Student: The target is a carrier domain-containing protein from the Rhizobium/Agrobacterium group: MLDVRSIIRFSLEQSGLGPTRIAEVLAGSQMFGATGILNSLELVHFVARLSEELNIDVFTFMSDLDITSSTAFQSIDDLSRFIESKVNRAA

The starting nanobody, numbered sequentially, is: EVQLVESGGGLVQAGGSLRLSCAASGRTLSIDIVGWFRQAPGKERTFVARIVLRDGSTYYADSVKGRFTISRDNAKNTVYLQMNSLKPEDTAIYYCAAIVLAEDGEYLDYWGQGTQVTVSS

This is the structural model for those sequences.
């Protein structure tokens, strides 16, 4: 069974975030934007690693995503819903 | 605002090699990820490889892993796909694509026109 939170945590670790910032993301802090935990470089790395973990190429993964006008990166809950929609469609 | 031009395609015998080039122009400093796709006749376009430009990290489709290598030359704004041990199944139009995360956060992608690779048996 796919554990979306574990996949997100692993992808954050692979993007170079330390445990404090990962814990803030997992607690629901805003992930991207002016007050977001990830800067733009970290977000690019995160998306590349996350798509790799989901076995979806990064271009397909990003095709339905508009990072700043989307709610997908507002919180871990929003991102989890986005991931579940991509995984369920693929099934 | 970003233009991509593929080159280096052609006819090659099975077991041979080709190197494809993807030359970028325009606002090239904004490009975050470059990838290669291919489309065989009558089939959907499929992922081949991608490179994250800032750190050089790569990811490959299973069908090409170990045979193809994606690389970059940032000074020339060019990404390469070195294709070794080519098989007839690699015959396709190869497309270069780029991802830009704009300052306003909009995801933008750009695609080249494609270059034909034909592998004869």
């Amino acid at each position: 069974m796919l554990d979306v939170r574990s996949i997100i945590r692993f992808s954050l670790e692979q993007s170079g975030l330390g445990p404090t910032r990962i814990a803030e993301v997992l607690a629901g802090s805003q992930m991207f934007g002016a007050t977001g935990i990830l800067n733009s470089l970290e977000l690019v790395h995160f998306v590349a690693r996350l798509s790799e973990e989901l076995n979806i190429d990064v271009f397909t993964f990003m095709s339905d995503l508009d990072i700043t006008s989307s709610t997908a990166f507002q919180s871990i809950d929003d991102l989890s819903r986005f991931i579940e929609s991509k995984v369920n469609r693929a099934a | 605002e970003v233009q991509l031009v593929e080159s280096g395609g052609g006819l090659v015998q099975a077991g041979g090699s080709l190197r494809l080039s993807c030359a970028a122009s325009g606002r090239t400093l904004s490009i975050d990820i470059v990838g290669w796709f291919r489309q065989a006749p009558g089939k959907e376009r499929t992922f081949v490889a991608r490179i994250v430009l800032r750190d050089g990290s790569t990811y490959y489709a299973d069908s090409v892993k170990g045979r193809f290598t994606i690389s970059r030359d940032n000074a020339k704004n060019t990404v390469y796909l070195q294709m070794n041990s080519l098989k007839p199944e690699d015959t396709a139009i190869y497309y270069c694509a780029a991802i830009v995360l704009a300052e306003d956060g909009e995801y933008l992608d750009y695609w080249g026109q494609g270059t034909q690779v034909t592998v004869s048996s």

Tutor: All structures here are predicted, and effects on binding are inferred from them, not measured.

Student: The first variant puts tyrosine in place of the binder's Ser57, alanine in place of Gly105 and asparagine in place of Tyr107. Ser57 grazes target Arg49, Gly105 grazes Ile67 and Thr68, and Tyr107 rests against Met62.

Tutor: It scores below the parent, with no reliable pose. Losing the ring beside Met62 may matter, but the mutations cannot be separated.

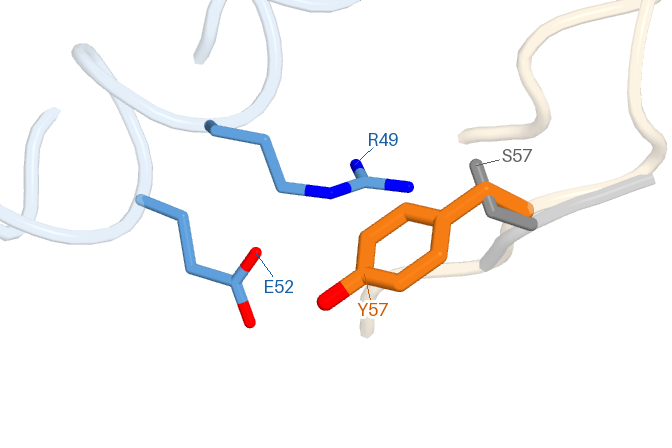
Tyrosine in place of Ser57, overlaid on the parent's pose near Arg49 and Glu52, with the old side chain gray, the new orange and the target blue. The close-ups each come from a single predicted structure, whose polar contacts are dashed; the description keeps to bonds found in a majority of the models.

Student: What about glutamine in place of Leu101, which contacts target Val44 and Ile67 from CDR3?

Tutor: Predicted affinity decreases sharply, and the pose becomes uncertain. A polar amide probably suits these hydrophobic neighbors poorly.

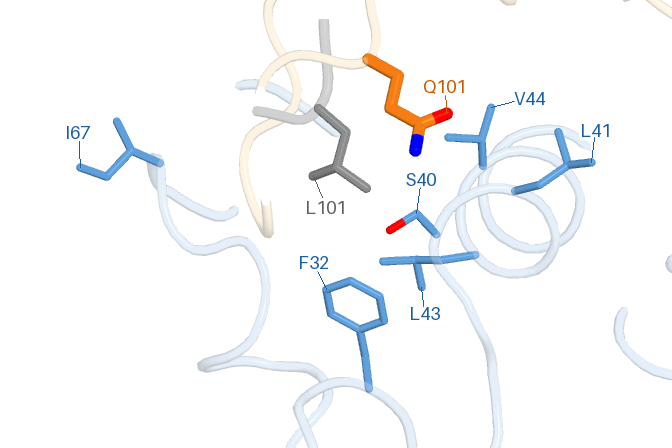
Glutamine in place of Leu101, near target Val44 and Ile67.

Student: And valine in place of Ile99, which lies against target Val58 and Phe59?

Tutor: This is expected to reduce affinity greatly, and no dependable pose emerges. Valine is one carbon smaller and may not fill the space.

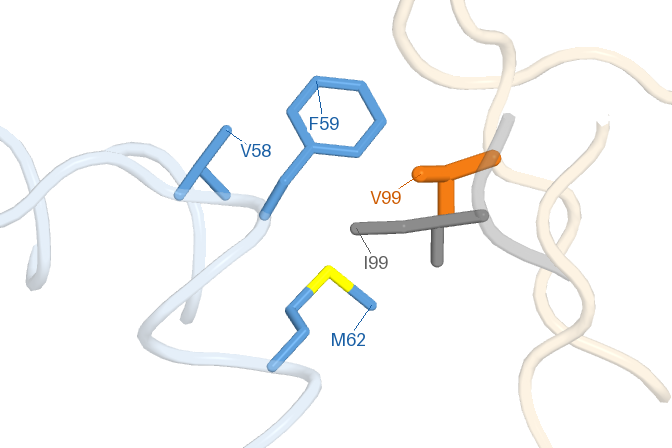
Valine in place of Ile99, with target Val58, Phe59 and Met62.

Student: Next come lysine in place of Arg50 and methionine in place of Leu101. CDR2's Arg50 forms a salt bridge with target Glu52 and touches Val58; Leu101 meets Val44 and Ile67.

Tutor: The pair scores far below the parent, without a credible pose. Charge and hydrophobicity are preserved, so shape may matter at either position.

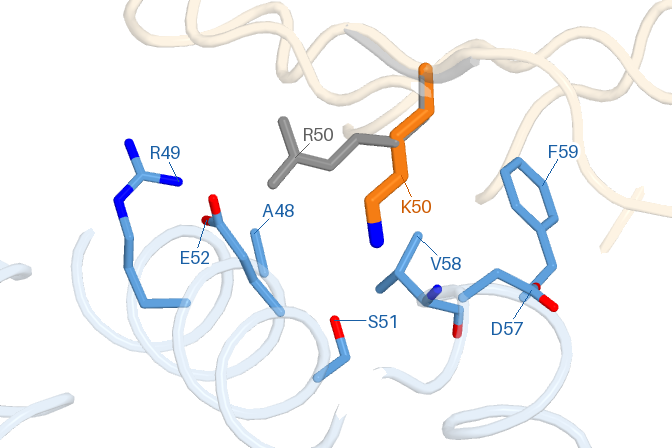
Lysine in place of Arg50, overlaid on the parent's pose near target Glu52 and Val58.

Student: Suppose asparagine goes in place of Arg50, the partner of target Glu52, and arginine in place of Gly105, beside Ile67 and Thr68?

Tutor: Predicted affinity decreases, and the binder's placement is unresolved. Asparagine cannot form the salt bridge, though the bulky new arginine could also be responsible.

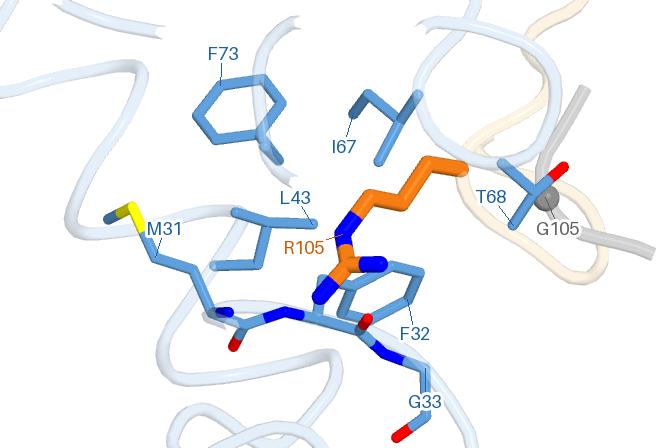
Arginine in place of Gly105, overlaid on the parent's pose near target Ile67 and Thr68.

Student: What does tryptophan do in place of Tyr107, which leans on target Met62?

Tutor: It is predicted to stabilize the complex, and this variant becomes the parent. The pose shifts: Trp107 contacts target Leu43, Val44, Val47, Met62, Leu65 and Phe73, while binder Leu101 reaches Ser40. The larger ring probably fills a hydrophobic hollow that tyrosine only borders.

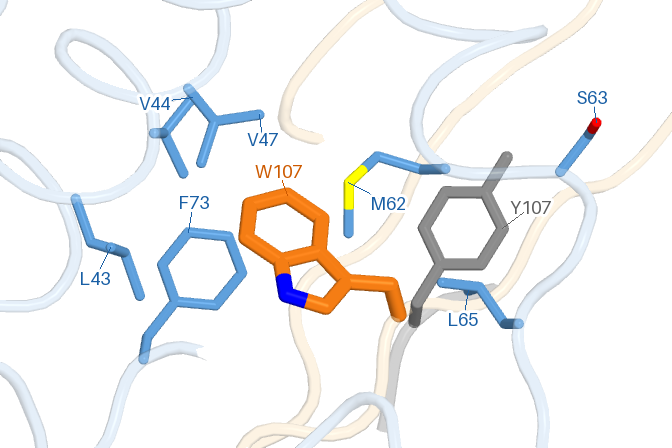
Tryptophan in place of Tyr107, among target Leu43, Val44, Val47, Met62, Leu65 and Phe73.

Student: Now take asparagine in place of Asp32, isoleucine in place of Val34 and glutamate in place of Asp55. Asp32 contacts target Val44, Val34 brushes Phe59, and Asp55 hydrogen-bonds to His45.

Tutor: Predicted affinity is essentially unchanged, so the parent stays. Asn32 and Ile34 keep the old contacts, and Glu55 touches His45 without the hydrogen bond.

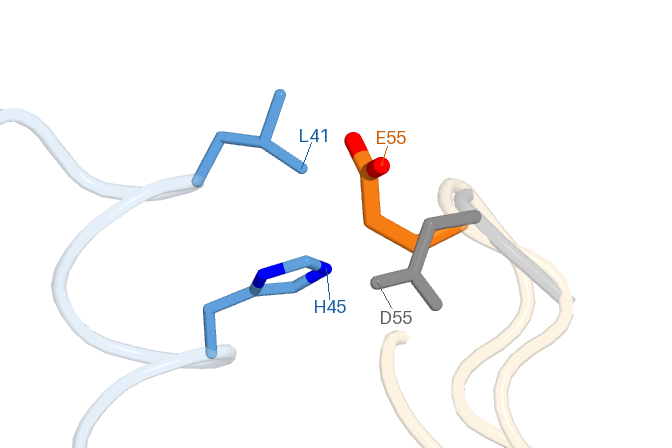
Glutamate in place of Asp55, with target Leu41 and His45.

Student: And asparagine in place of Asp32 alone, next to target Val44?

Tutor: That scores below the parent. Asn32 still meets Val44, while binder Asp55 loses its hydrogen bond to target His45. The previous variant lacks that bond too, so the contacts leave the decline unexplained.

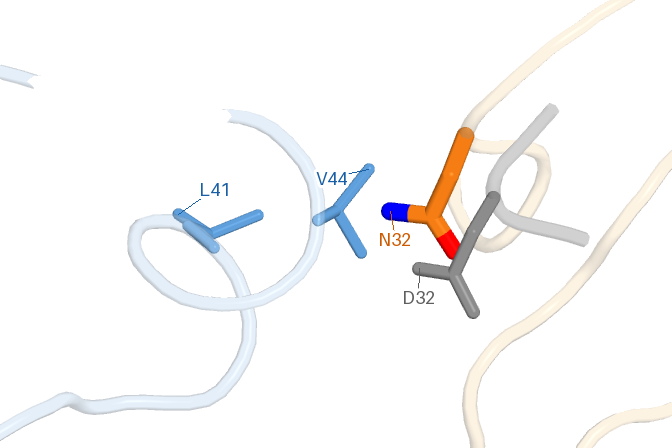
Asparagine in place of Asp32, with target Leu41 and Val44.

Student: How about serine in place of Arg54, which touches target Leu41, and leucine in place of Ile99, against Val58 and Phe59?

Tutor: Predicted affinity increases, and both mutations carry forward. Ser54 hydrogen-bonds to target His45 as binder Asp55 lets go, and Leu99 adds target Met62 to its contacts. Leucine may fit this patch better, although either mutation could supply the gain.

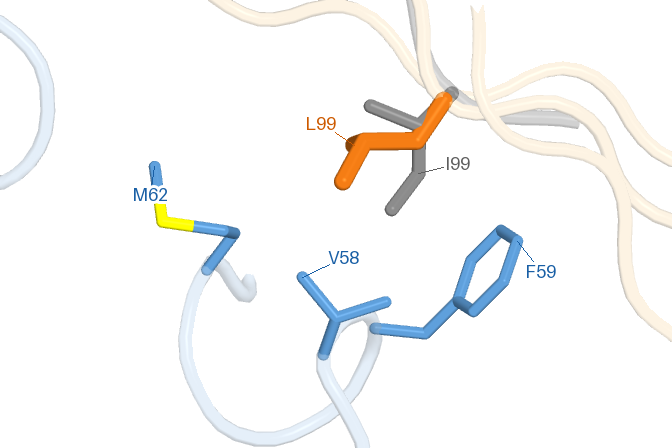
Leucine in place of Ile99, with target Val58, Phe59 and Met62.

Student: Then come serine in place of Leu29, asparagine in place of Asp32 and threonine in place of Asp109. None of the old residues now contacts the target steadily.

Tutor: Together they are expected to enhance affinity, giving a new parent. Ser29 stays clear, Asn32 meets target Val44, Thr109 meets Phe59, and binder Trp107 gains Ser69. Shedding charges beside hydrophobic surface plausibly helps, but Asn32 alone scores below its earlier parent, so credit belongs to the set.

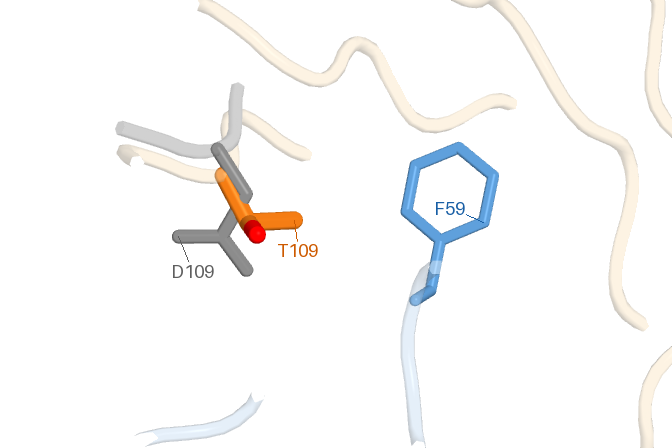
Threonine in place of Asp109, beside target Phe59.

Student: What of serine in place of Asp55 and phenylalanine in place of Tyr59? Asp55 skims target His45 and Arg49; Tyr59 lies against Glu52 and hydrogen-bonds to Asn55.

Tutor: The variant scores level with the parent and is set aside. The new ring keeps Glu52 but loses the hydrogen bond, and Ser55 only skims His45. Binder Arg50 gains a bond to target Ala48's backbone, while binder Glu106 nears the like-charged target Asp64; these effects may cancel.

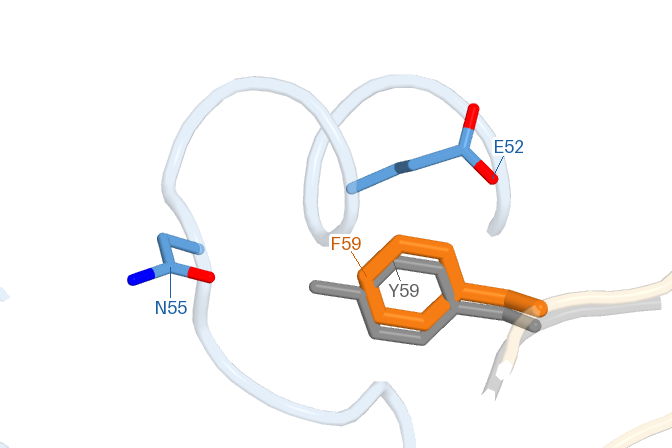
Phenylalanine in place of Tyr59, with target Glu52 and Asn55.

Student: And isoleucine in place of Arg50, which pairs with target Glu52 and touches Val58?

Tutor: This is predicted to destabilize the complex severely, leaving no trustworthy pose. Arginine's charge and reach are probably both needed, consistent with the lysine and asparagine variants.

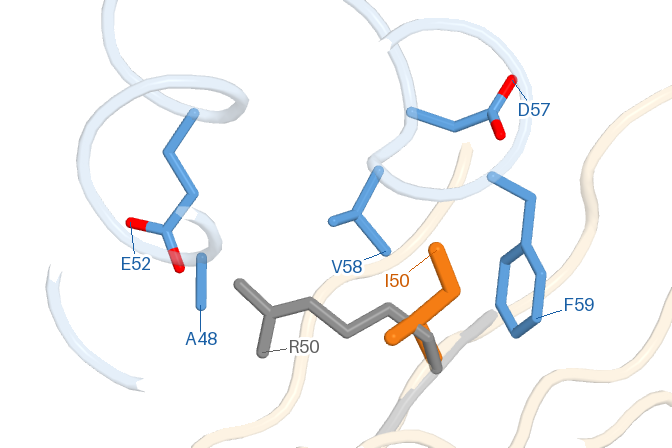
Isoleucine in place of Arg50, overlaid on the parent's pose near target Glu52 and Val58.

Student: Consider isoleucine in place of both Val100 and Leu101. Val100 has no steady partner, while Leu101 now contacts target Phe32, Ser40, Leu43 and Val44.

Tutor: Predicted affinity decreases. Ile100 makes no lasting contact, Ile101 retains only Val44, and binder Trp107 loses target Ser69. Branching nearer the backbone may cost position 101 its fit, though Ile100 could contribute.

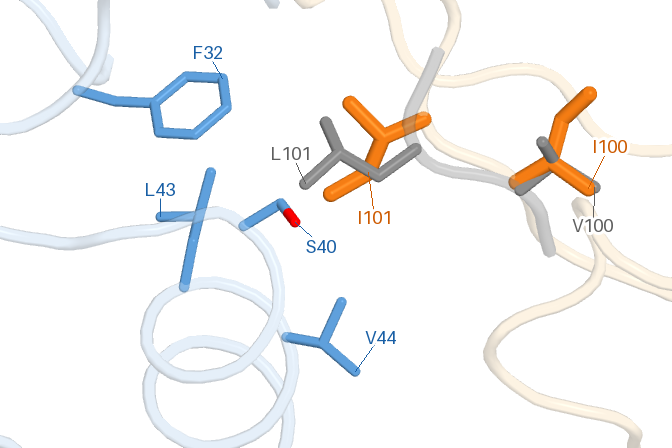
Isoleucine in place of Val100 and Leu101, with target Phe32, Ser40, Leu43 and Val44.

Student: What about valine in place of Thr58, which just brushes target Glu52?

Tutor: It scores about the same, and the parent stands. The valine has no steady contact, suggesting a peripheral position.

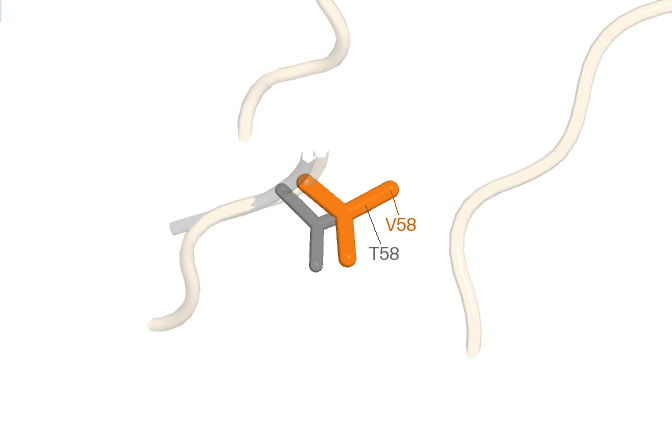
Valine in place of Thr58, with no target residue close enough to draw.

Student: Next are glutamate in place of Gly35 and asparagine in place of Thr109. Gly35 grazes target Phe59, and Thr109 rests on it.

Tutor: They are expected to reduce affinity greatly. Both touch Phe59, and Glu35 hydrogen-bonds to target Val58's backbone, but it also approaches the negative Asp57. Binder Ile33 loses Phe59, Leu99 loses Val58, and Tyr59 loses its bond to Asn55. Repulsion and crowding likely outweigh new contacts from binder Trp111 to Phe59 and Gly105 to Ser69, though Asn109 may share the blame.

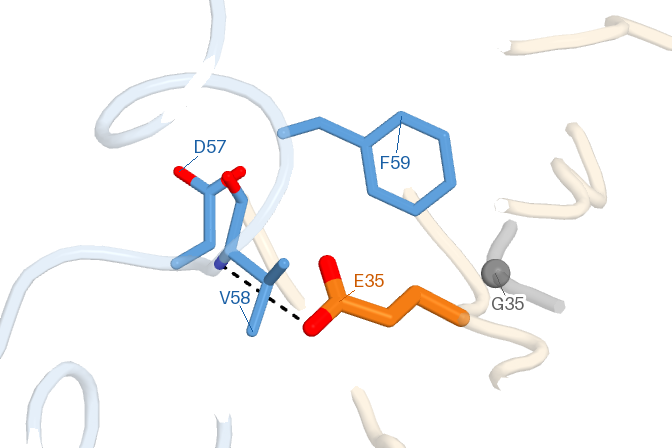
Glutamate in place of Gly35, with target Asp57, Val58 and Phe59.

Student: How about valine in place of Asn32, against target Val44, and histidine in place of Tyr59, which contacts Glu52 and bonds to Asn55?

Tutor: Predicted affinity holds about steady, and neither is kept. Val32 retains Val44, and His59 retains Glu52 without the hydrogen bond. Binder Leu99 loses target Val58, and Leu101 loses Phe32 and Val44; the contacts do not explain why this costs so little.

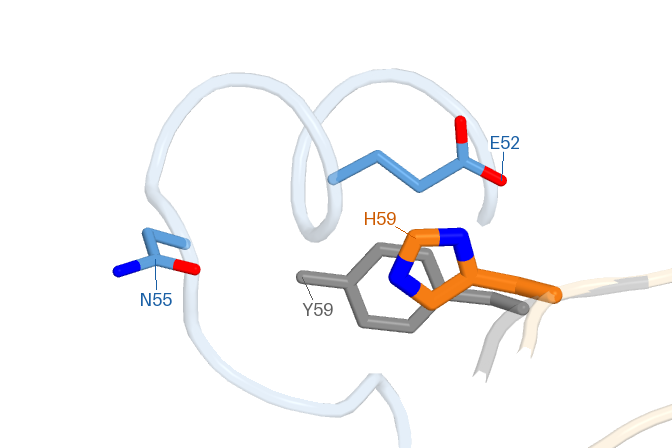
Histidine in place of Tyr59, with target Glu52 and Asn55.

Student: And leucine in place of Val52, phenylalanine in place of Tyr59 and tyrosine in place of Gly105? Val52 skims target Val44, His45 and Ala48, Tyr59 engages Glu52 and Asn55, and Gly105 skims Phe32, Ser69 and Ser70.

Tutor: This scores below the parent. Leu52 contacts target Ala48 and Tyr105 contacts Phe32 and Gly33, but the Asn55 bond disappears and binder Trp107 loses Ser69. Phenylalanine at 59 is tolerated in an earlier variant, so added bulk at 52 or 105 seems likelier to be the cause.

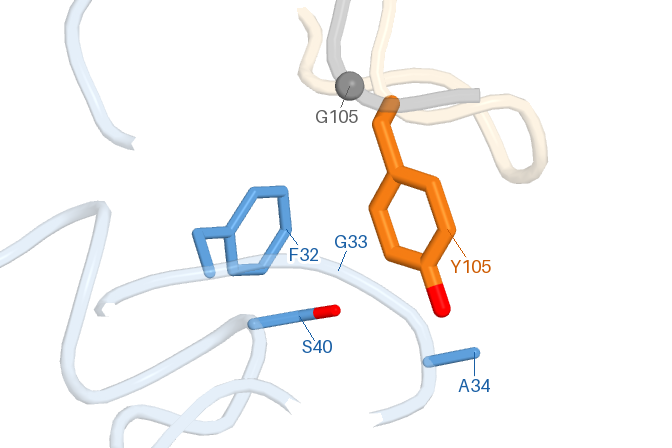
Tyrosine in place of Gly105, with target Phe32, Gly33, Ala34 and Ser40.

Student: Which design is best overall?

Tutor: The one carrying Ser29, Asn32, Ser54, Leu99, Trp107 and Thr109, which scores far above the start and has a confidently predicted interface: EVQLVESGGGLVQAGGSLRLSCAASGRTSSINIVGWFRQAPGKERTFVARIVLSDGSTYYADSVKGRFTISRDNAKNTVYLQMNSLKPEDTAIYYCAALVLAEDGEWLTYWGQGTQVTVSS

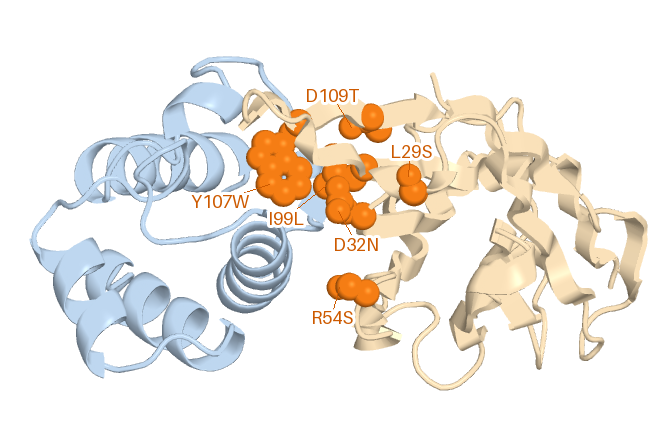
The final complex, target pale blue and binder pale orange, with side chains that differ from the start as orange spheres.

Student: So what does this target want?

Tutor: The predictions favor hydrophobic CDR3 side chains: tryptophan at 107 among target Leu43, Val44, Val47, Met62 and Phe73, leucine at 101 against Leu43 and Val44, and leucine at 99 against Val58, Phe59 and Met62. Binder Ile33, Phe37, Ala97 and Thr109 also surround target Phe59. On the polar side, they favor Arg50 paired with target Glu52, with Ser54 bonding to His45. Binder positions 55, 58 and 59 appear more forgiving.

They argue against replacing Arg50, shrinking 99, or making 101 polar. More tentatively, keep the glycines at 35 and 105, and avoid negative charge near target Asp57.